# Side-chain chemistry at a terminase interface

A surface that mixes flexible arginines, small hydrophobic side chains and exposed loop backbone poses a chemical problem: a binder that covers it must compensate for the water it displaces from the polar groups. An 89-residue helical minibinder faced such a site on the terminase small subunit from Enterobacteriaceae. All structures and binding effects described here were computed predictions, not laboratory measurements.

Target sequence: MSDQQAKFAEHVVNGESRTEAYRKSGYAREGAVAWAAASRLLRNVKVSRYVHHLRNERQKRYAAELDDVIGQLTAIINADPNEISQYRRVNCRYCWGSDHKYQWRDIAEQLSAERKAESDGAAPPDTSGGIGFVDNADPNPECPRCNGEGVGEPFFADTRDLEGDARYLLQGVKLGKFGIEILTADKDSARKELACLILLRSTSERQAQLDIERLELQNEKLKREIDMLKDGDQDNAIVVHNLLPIPGR

Starting binder: SSLMFYMQAMAAPVVDEIEDVTNDLQEEADKIVRKTKNKKLVRHLDDAAMRFDRKAMVARESGNDDDDMREAKRAFRALLAAYEALKSQ

Structure prediction before any mutation:
């Protein structure tokens, strides 16, 4: 297959008319001569194979891109919003303090509170609850202050740490009037798009299977016709020539 | 070469193989067509190519009937002769 023939096949696959593809590939003819020559070139077995190869590679690329889109939509649909943000009930300051007294984070927090009380002329804070308060501990069921219900607070994951399906649910973060807002994909829209794409993919796959079967049947028919011609040329050619003028043929 | 075109075309069992040789011949002919001033020989080549294409279509539609193949090969020889006239100017 020549370089010009390869270029012709590439232009045909890109959707150009046969005459335009012929001209762009460097052939010197125009008009009806060019159309006839381009048509003959399309019937060349090497050119035809290369056109089919290029179309198949294009089809595979589109199928892979479609699979990626379906996967992303599925991920949005299945994603758990709790992976991004939650409303949590967490310990209050009295849940785990000694004798359910106010629990401090550390000594620095205690010192800061003491300085503030001194500056304000107030009594020193009670440090008998101890230190070690963490923001995200579970409520104590026996806590006399919160009765085991704790305090409610929003929790936002570090969006850099999102894994799996949640990565596709996140669309952004913005600072709103009332704090941080997490922007997420619309699950209902994703379900509608996925249903449409699944139907289109199933129909396209069925059509491709039917096209392959049709081509296989055509090839089997052609092979039988060639075999009958070979048998006629070897054994029946002489007899068929002698009997060929059969009325109605 | 012209001899190679002739041998390939005459040995062809189906018209599609004659068309393949014709495609190769056309690429060689284009090299001369771009440079020549002899418009009469170029038209003669084009007319022979179109005649061959008509005979090739008949042979294809008949499933490479022996008579139609013979006519297509005759038309190819005329095309090759037109190419030789163009080449030898």

The binder met the target through its helices 2 and 3. Each variant was made from the running best, initially the starting design, and compared with it.

## 1. p.Asp46Gln

Binder Asp46, in helix 3, formed a salt bridge with target Arg29 and rested against target Val33. Replacing it with glutamine brought a large predicted loss.

The variant could not be placed confidently on the target. Glutamine can hydrogen-bond but is longer and neutral, so the charge pairing with Arg29 probably mattered. Asp46 stayed.

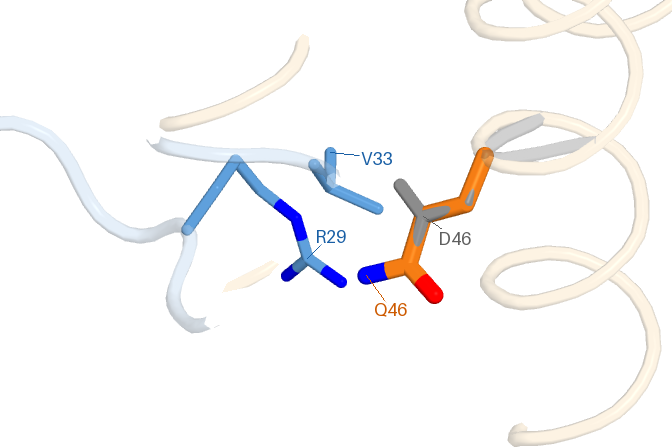
The mutation p.Asp46Gln is overlaid on the earlier pose near target Arg29 and Val33, with the old side chain gray, the new one orange and target residues blue. Throughout, dashed lines are the polar contacts of just the one model drawn; the description keeps to bonds found in a majority of the models.

## 2. p.Glu27Thr

Threonine replaced binder Glu27 in helix 2, which had hydrogen-bonded to target Ser2 and Tyr27 and packed against target Gln4 and Tyr27. Predicted binding fell sharply.

No reliable pose emerged, and Glu27 was kept. Short, uncharged threonine probably could not reach the partners of the glutamate carboxylate.

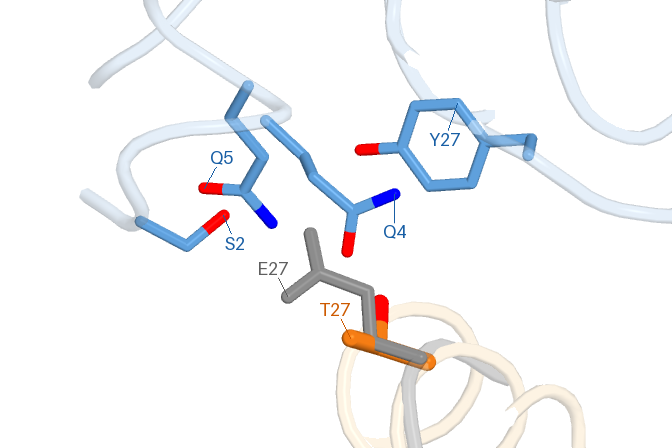
Target Ser2, Gln4, Gln5 and Tyr27 are drawn with p.Glu27Thr, overlaid on the earlier pose.

## 3. p.Asp53Arg

This mutation reversed the charge of binder Asp53, a helix 3 residue salt-bridged to target Arg40. The predicted loss was large.

The complex was too uncertain to assign contacts, but repulsion between the new arginine and the target's arginines was a likely cause. The starting design remained the running best.

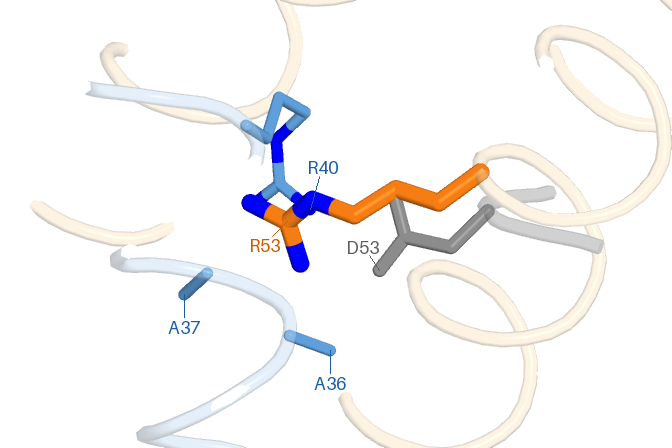
The earlier pose is overlaid with p.Asp53Arg near target Ala36, Ala37 and Arg40.

## 4. p.Phe52Leu

Binder Phe52 in helix 3, which only grazed target Arg40, became leucine. A predicted gain made this variant the running best.

Leu52 had no consistent target contact. The binder shifted, and its Met50 lost contact with target Val33. A smaller hydrophobic side chain may have let the helices settle differently, though the contacts did not explain the gain.

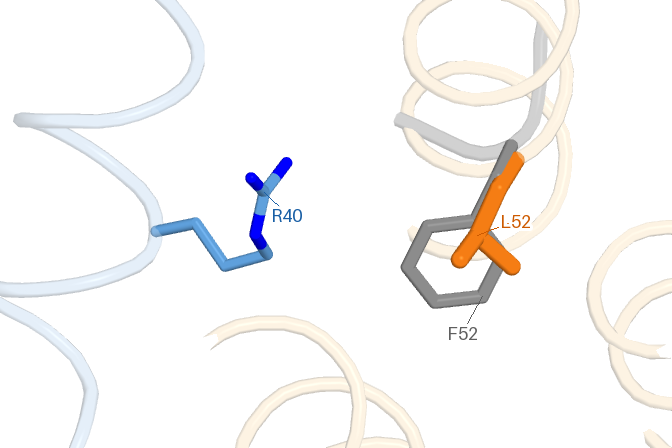
The mutation p.Phe52Leu is shown with target Arg40.

## 5. p.Asp53Glu

Glutamate lengthened binder Asp53, the partner of target Arg40, by a methylene group. Predicted binding was essentially unchanged, and the mutation was not carried forward.

In a shifted pose, Glu53 paired with target Arg40 and Arg43 and packed against target Ala36, while binder Met50 regained target Val33. Set beside variant 3, this suggested that charge mattered more than length here. Extra contacts did not automatically improve the design.

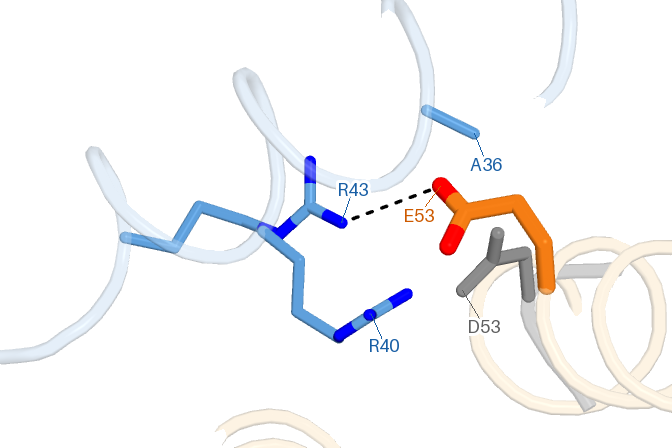
Target Ala36, Arg40 and Arg43 appear with p.Asp53Glu.

## 6. p.Ala49Glu

Binder Ala49 in helix 3 had no persistent contact with the target. Changing it to glutamate produced a predicted gain and a new running best.

Glu49 formed salt bridges with target Arg29 and Arg40. The pose moved, bringing binder Leu45 against target Arg29 and binder Met50 against target Ala32 and Val33, while binder Asp53 lost its bridge to Arg40. A carboxylate linking both arginines plausibly outweighed that lost pairing.

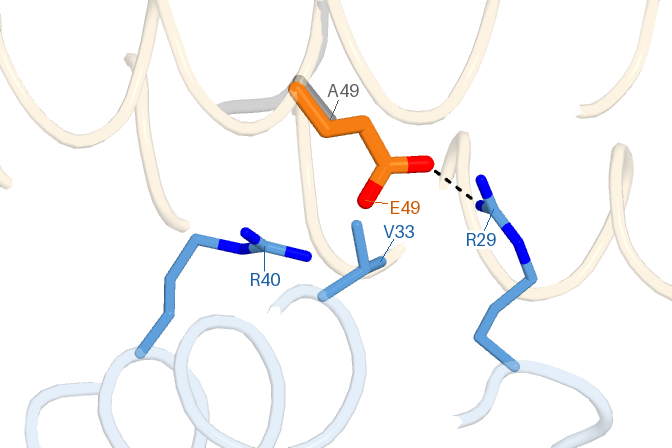
The mutation p.Ala49Glu is shown with target Arg29, Val33 and Arg40.

## 7. p.Leu3His, p.Asp20Met, p.Met50Leu, p.Ser88Asn

Binder Asp20 in helix 2 had hydrogen-bonded to target Asn44, and binder Met50 in helix 3 had covered target Ala32, Val33 and Ala36. Binder Leu3 (helix 1) and Ser88 (helix 4) lacked regular target contacts. Together, the mutations gave a predicted gain, and all four entered the running best.

Met20 lay along target Asn44, Val45 and Lys46, Leu50 retained Ala32 and Val33, and binder Glu49 now also touched target Val33. His3 and Asn88 stayed out of the interface. Broader packing by methionine may have helped, but no mutation was tested alone.

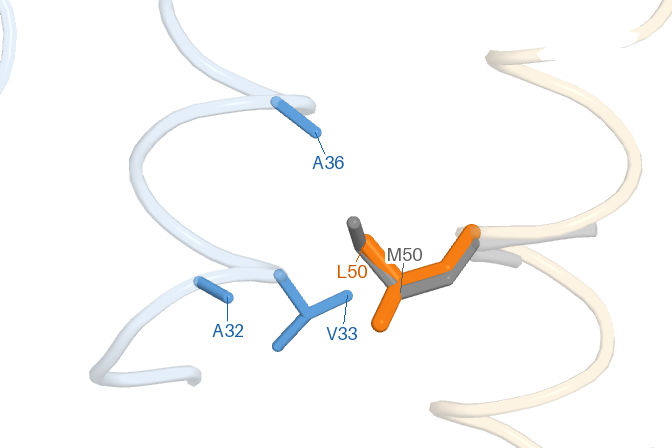
Target Ala32, Val33 and Ala36 accompany p.Met50Leu.

## 8. p.Val14Trp, p.Glu19Tyr, p.Met20Asp, p.Val33Tyr

In binder helix 2, Glu19 had packed against target Arg40 and paired with target Arg43, Met20 had covered target Asn44 through Lys46, and the binder's own Val33 had touched target Arg29. Binder Val14, in a loop, had no regular partner. The combination suffered a large predicted loss and was dropped.

Tyr19 touched Arg40 and Arg43 without a salt bridge, Asp20 hydrogen-bonded to Asn44, Tyr33 met target Ala28 and Arg29, and Trp14 found no partner. Among other rearrangements, binder Asp30 and Asp53 gained salt bridges. These apparently could not offset the likely costs, which included losing the Glu19 charge and Met20 packing.

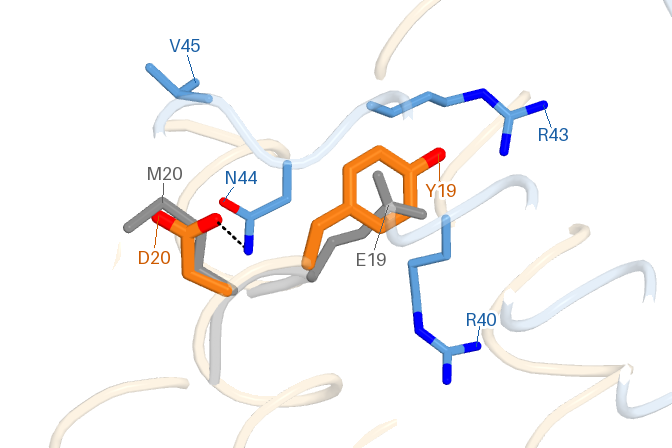
The mutations p.Met20Asp and p.Glu19Tyr appear near target Arg40, Arg43, Asn44 and Val45, with the old binder overlaid on the new pose.

## 9. p.Met20Phe, p.Asn23Phe, p.Glu27Tyr, p.Glu49Asp

Aromatic residues replaced binder Met20, which lay on target Asn44 through Lys46; binder Asn23, which engaged target Arg40 and Leu41; and binder Glu27, which hydrogen-bonded to target Ser2 and Tyr27. Binder Glu49, bridging target Arg29 and Arg40, was shortened. A large predicted loss left the running best in place.

No dependable pose was found. The rings may have crowded the helix 2 interface and disrupted hydrogen bonds, although individual effects could not be separated.

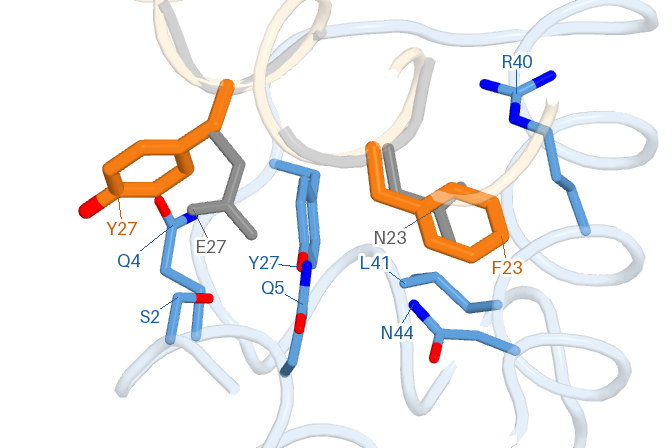
The earlier pose is overlaid with p.Asn23Phe and p.Glu27Tyr near target Ser2, Tyr27, Arg40 and Leu41.

## 10. p.Val14Thr

Binder Val14, a loop residue without a regular target partner, became the similarly shaped but more polar threonine. The prediction hardly moved, so valine stayed.

Thr14 likewise made no lasting contact, which probably explained the tolerance.

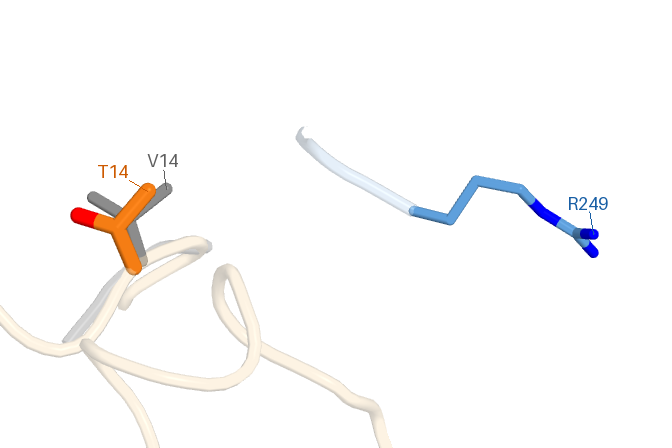
The mutation p.Val14Thr is shown with target Arg249.

## 11. p.Glu19Tyr, p.Gln26Met, p.Val42Gly, p.Leu50Gly

In binder helix 2, Glu19 had paired with target Arg43, and Gln26 had hydrogen-bonded to and packed against target Tyr22. In helix 3, Val42 had brushed target Arg29, and Leu50 had covered target Ala32 and Val33. Changing all four caused a large predicted loss, and none was kept.

The binder's placement became uncertain. Lost polar contacts could have contributed, as could the glycines, which remove packing surface and tend to destabilize helices.

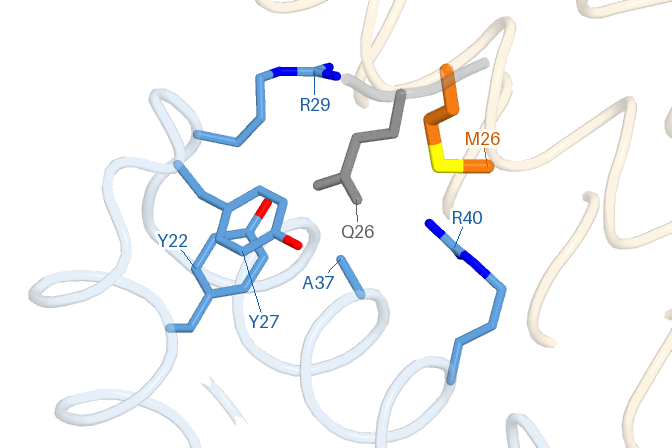
Target Tyr22, Tyr27, Arg29, Ala37 and Arg40 are drawn with p.Gln26Met, overlaid on the earlier pose.

## 12. p.Asn23Tyr

Binder Asn23 in helix 2 hydrogen-bonded to target Arg40 and nestled against it and target Leu41. With tyrosine there, predicted binding dropped steeply.

No trustworthy pose remained, and Asn23 was retained. The site probably suited a compact amide better than a bulky ring, a reading consistent with the phenylalanine in variant 9.

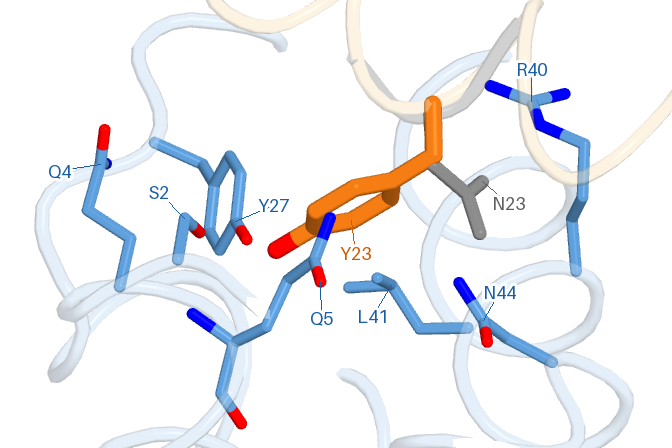
The earlier pose is overlaid with p.Asn23Tyr near target Tyr27, Arg40, Leu41 and Asn44.

## 13. p.Glu19Arg

Arginine replaced binder Glu19 in helix 2, which had rested on target Arg40 and formed a salt bridge with target Arg43. The result was a large predicted loss, so glutamate stayed.

Arg19 still touched Arg40, but the bridge vanished. The pose shifted, separating binder Asp30 and Val33 from target Arg29, and binder Asp53 from target Ala36. As with Tyr19 in variant 8, packing seemed a poor substitute for charge complementarity.

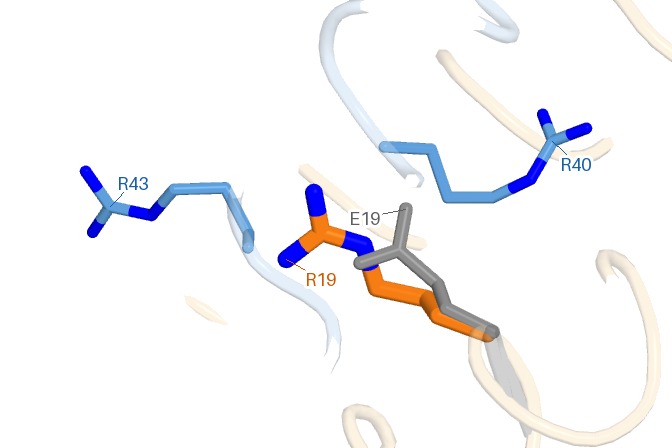
Target Arg40 and Arg43 appear with p.Glu19Arg.

## 14. p.Leu45Val

Binder Leu45 in helix 3, which leaned on target Arg29, was shortened to valine. This was about neutral for predicted binding, and the running best kept leucine.

Val45 only skimmed Arg29, while binder Asp30 exchanged packing against that arginine for a salt bridge. Either the leucine contact contributed little or the new pairing compensated.

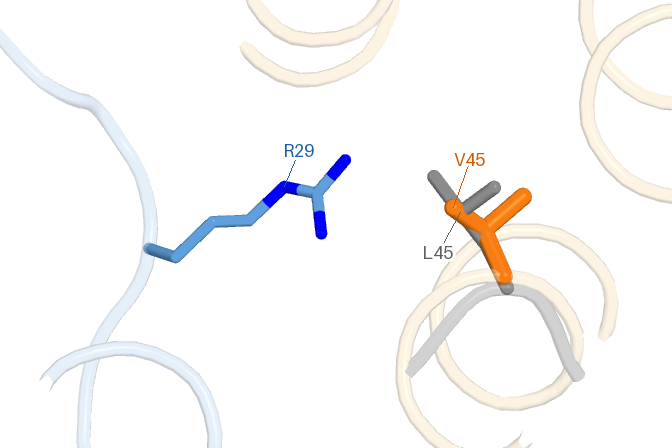
The mutation p.Leu45Val is shown with target Arg29.

## 15. p.Glu27Val

Valine replaced binder Glu27, the helix 2 residue engaging target Ser2, Gln4 and Tyr27. A predicted loss followed, and the mutation was discarded.

Val27 merely packed against Ser2. Binder Asp30 gained contacts with target Tyr27 and Arg29, and binder Asp53 switched its bridge from target Arg43 to Arg40. Missing glutamate hydrogen bonds probably hurt both this variant and variant 2. Why the loss was milder here was unclear, especially since the parent designs differed.

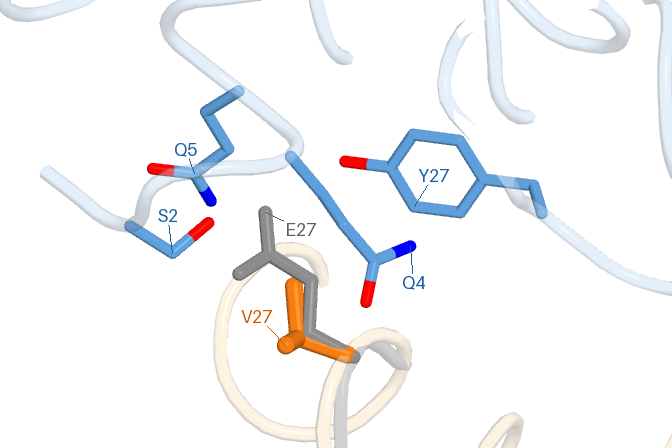
Target Ser2, Gln4, Gln5 and Tyr27 accompany p.Glu27Val, with the old binder overlaid on the new pose.

## 16. p.Arg34Met

Binder Arg34 in helix 2 hydrogen-bonded to the backbone of target Gly26 and packed against target Ala28. Substituting methionine left predicted binding about level, and arginine was retained.

Met34 preserved the packing without the hydrogen bond, suggesting that this bond added little.

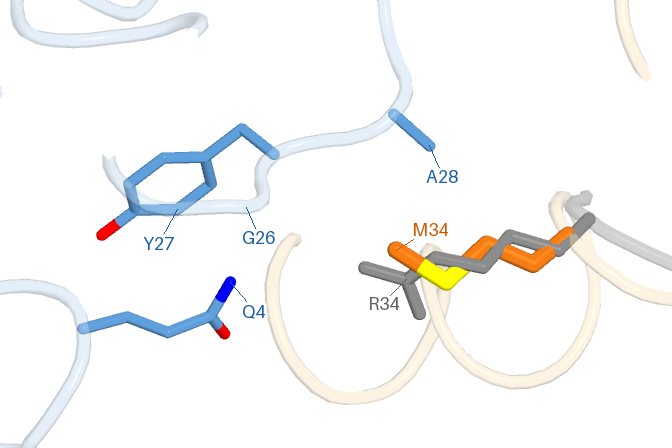
The mutation p.Arg34Met is shown with target Gln4, Gly26, Tyr27 and Ala28.

## 17. p.Glu49Lys

Binder Glu49 in helix 3, which bridged target Arg29 and Arg40 and touched target Val33, became lysine. The predicted loss was severe, and Glu49 stayed.

The variant had no convincing pose. A positive charge between those arginines presumably turned attraction into repulsion, the converse of the gain in variant 6.

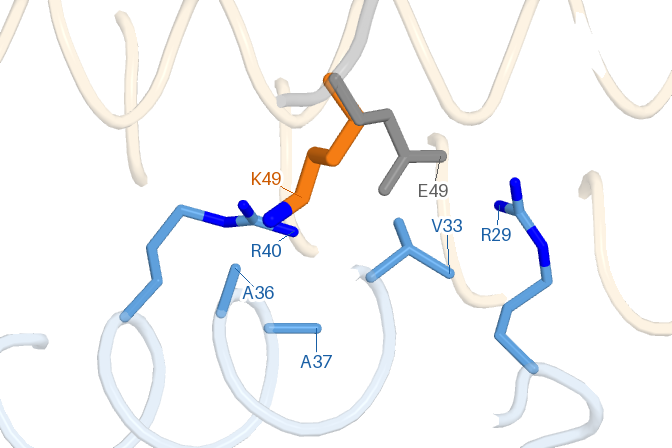
The earlier pose is overlaid with p.Glu49Lys near target Arg29, Val33 and Arg40.

## 18. p.Asp24Glu, p.Leu45Phe, p.Glu49Trp, p.Asp53Thr

Binder Asp24 in helix 2 had hydrogen-bonded to target Gln5. In binder helix 3, Leu45 had touched target Arg29, Glu49 had bridged target Arg29 and Arg40, and Asp53 had met target Ala36 and paired with target Arg43. The variant incurred a large predicted loss and was set aside.

Its contacts could not be assigned reliably. Removing acids from beside the arginines while adding bulky rings was a plausible cause, though no single mutation could be blamed.

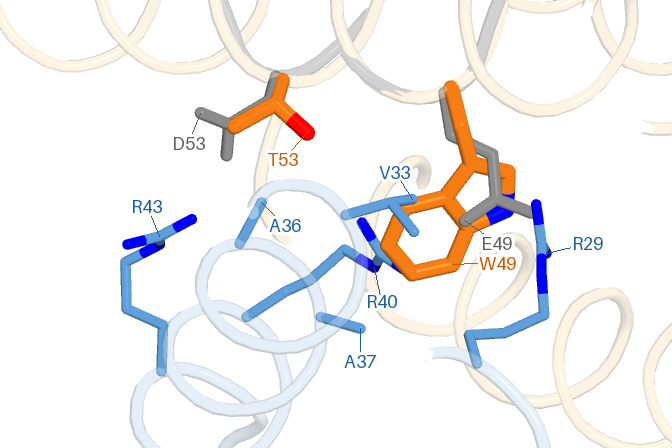
Target Arg29, Val33, Ala36, Arg40 and Arg43 are drawn with p.Glu49Trp and p.Asp53Thr, overlaid on the earlier pose.

## The overall best and what the predictions favored

Variant 7 was the overall best, with a confidently modelled interface and a large predicted gain over the start. It carried p.Leu3His, p.Asp20Met, p.Ala49Glu, p.Met50Leu, p.Phe52Leu and p.Ser88Asn.

Final binder: SSHMFYMQAMAAPVVDEIEMVTNDLQEEADKIVRKTKNKKLVRHLDDAELRLDRKAMVARESGNDDDDMREAKRAFRALLAAYEALKNQ

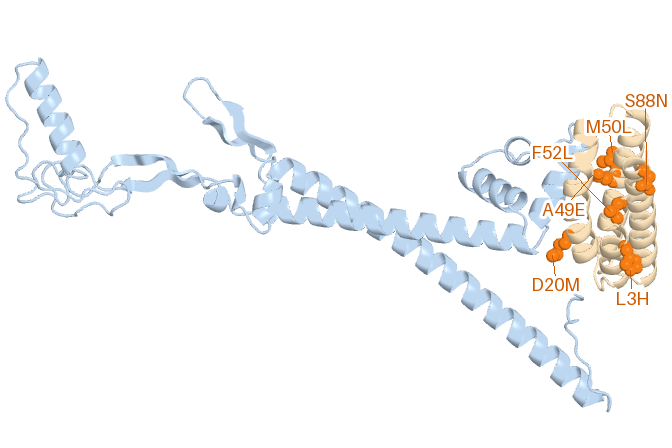
The whole final complex shows the target in pale blue, the binder in pale orange and side chains that differ from the start as orange spheres.

The predictions favored acidic binder residues facing the target's arginines: Glu19 at Arg43, Asp46 at Arg29, Glu49 between Arg29 and Arg40, and either aspartate or glutamate at position 53. They also favored well-fitted hydrogen bonds, from compact binder Asn23 to target Arg40 and from binder Glu27 to target Ser2 and Tyr27.

Around these anchors, binder Met20 and Leu50 supplied hydrophobic packing, although their separate contributions remained unresolved, and leucine was preferred to phenylalanine at position 52. Binder positions 14, 34 and 45 tolerated the single mutations tried. The changes to avoid in the binder, according to the predictions, were positive charge at 19, 49 or 53, a neutral amide at 46, an aromatic ring at 23, and short, uncharged side chains at 27.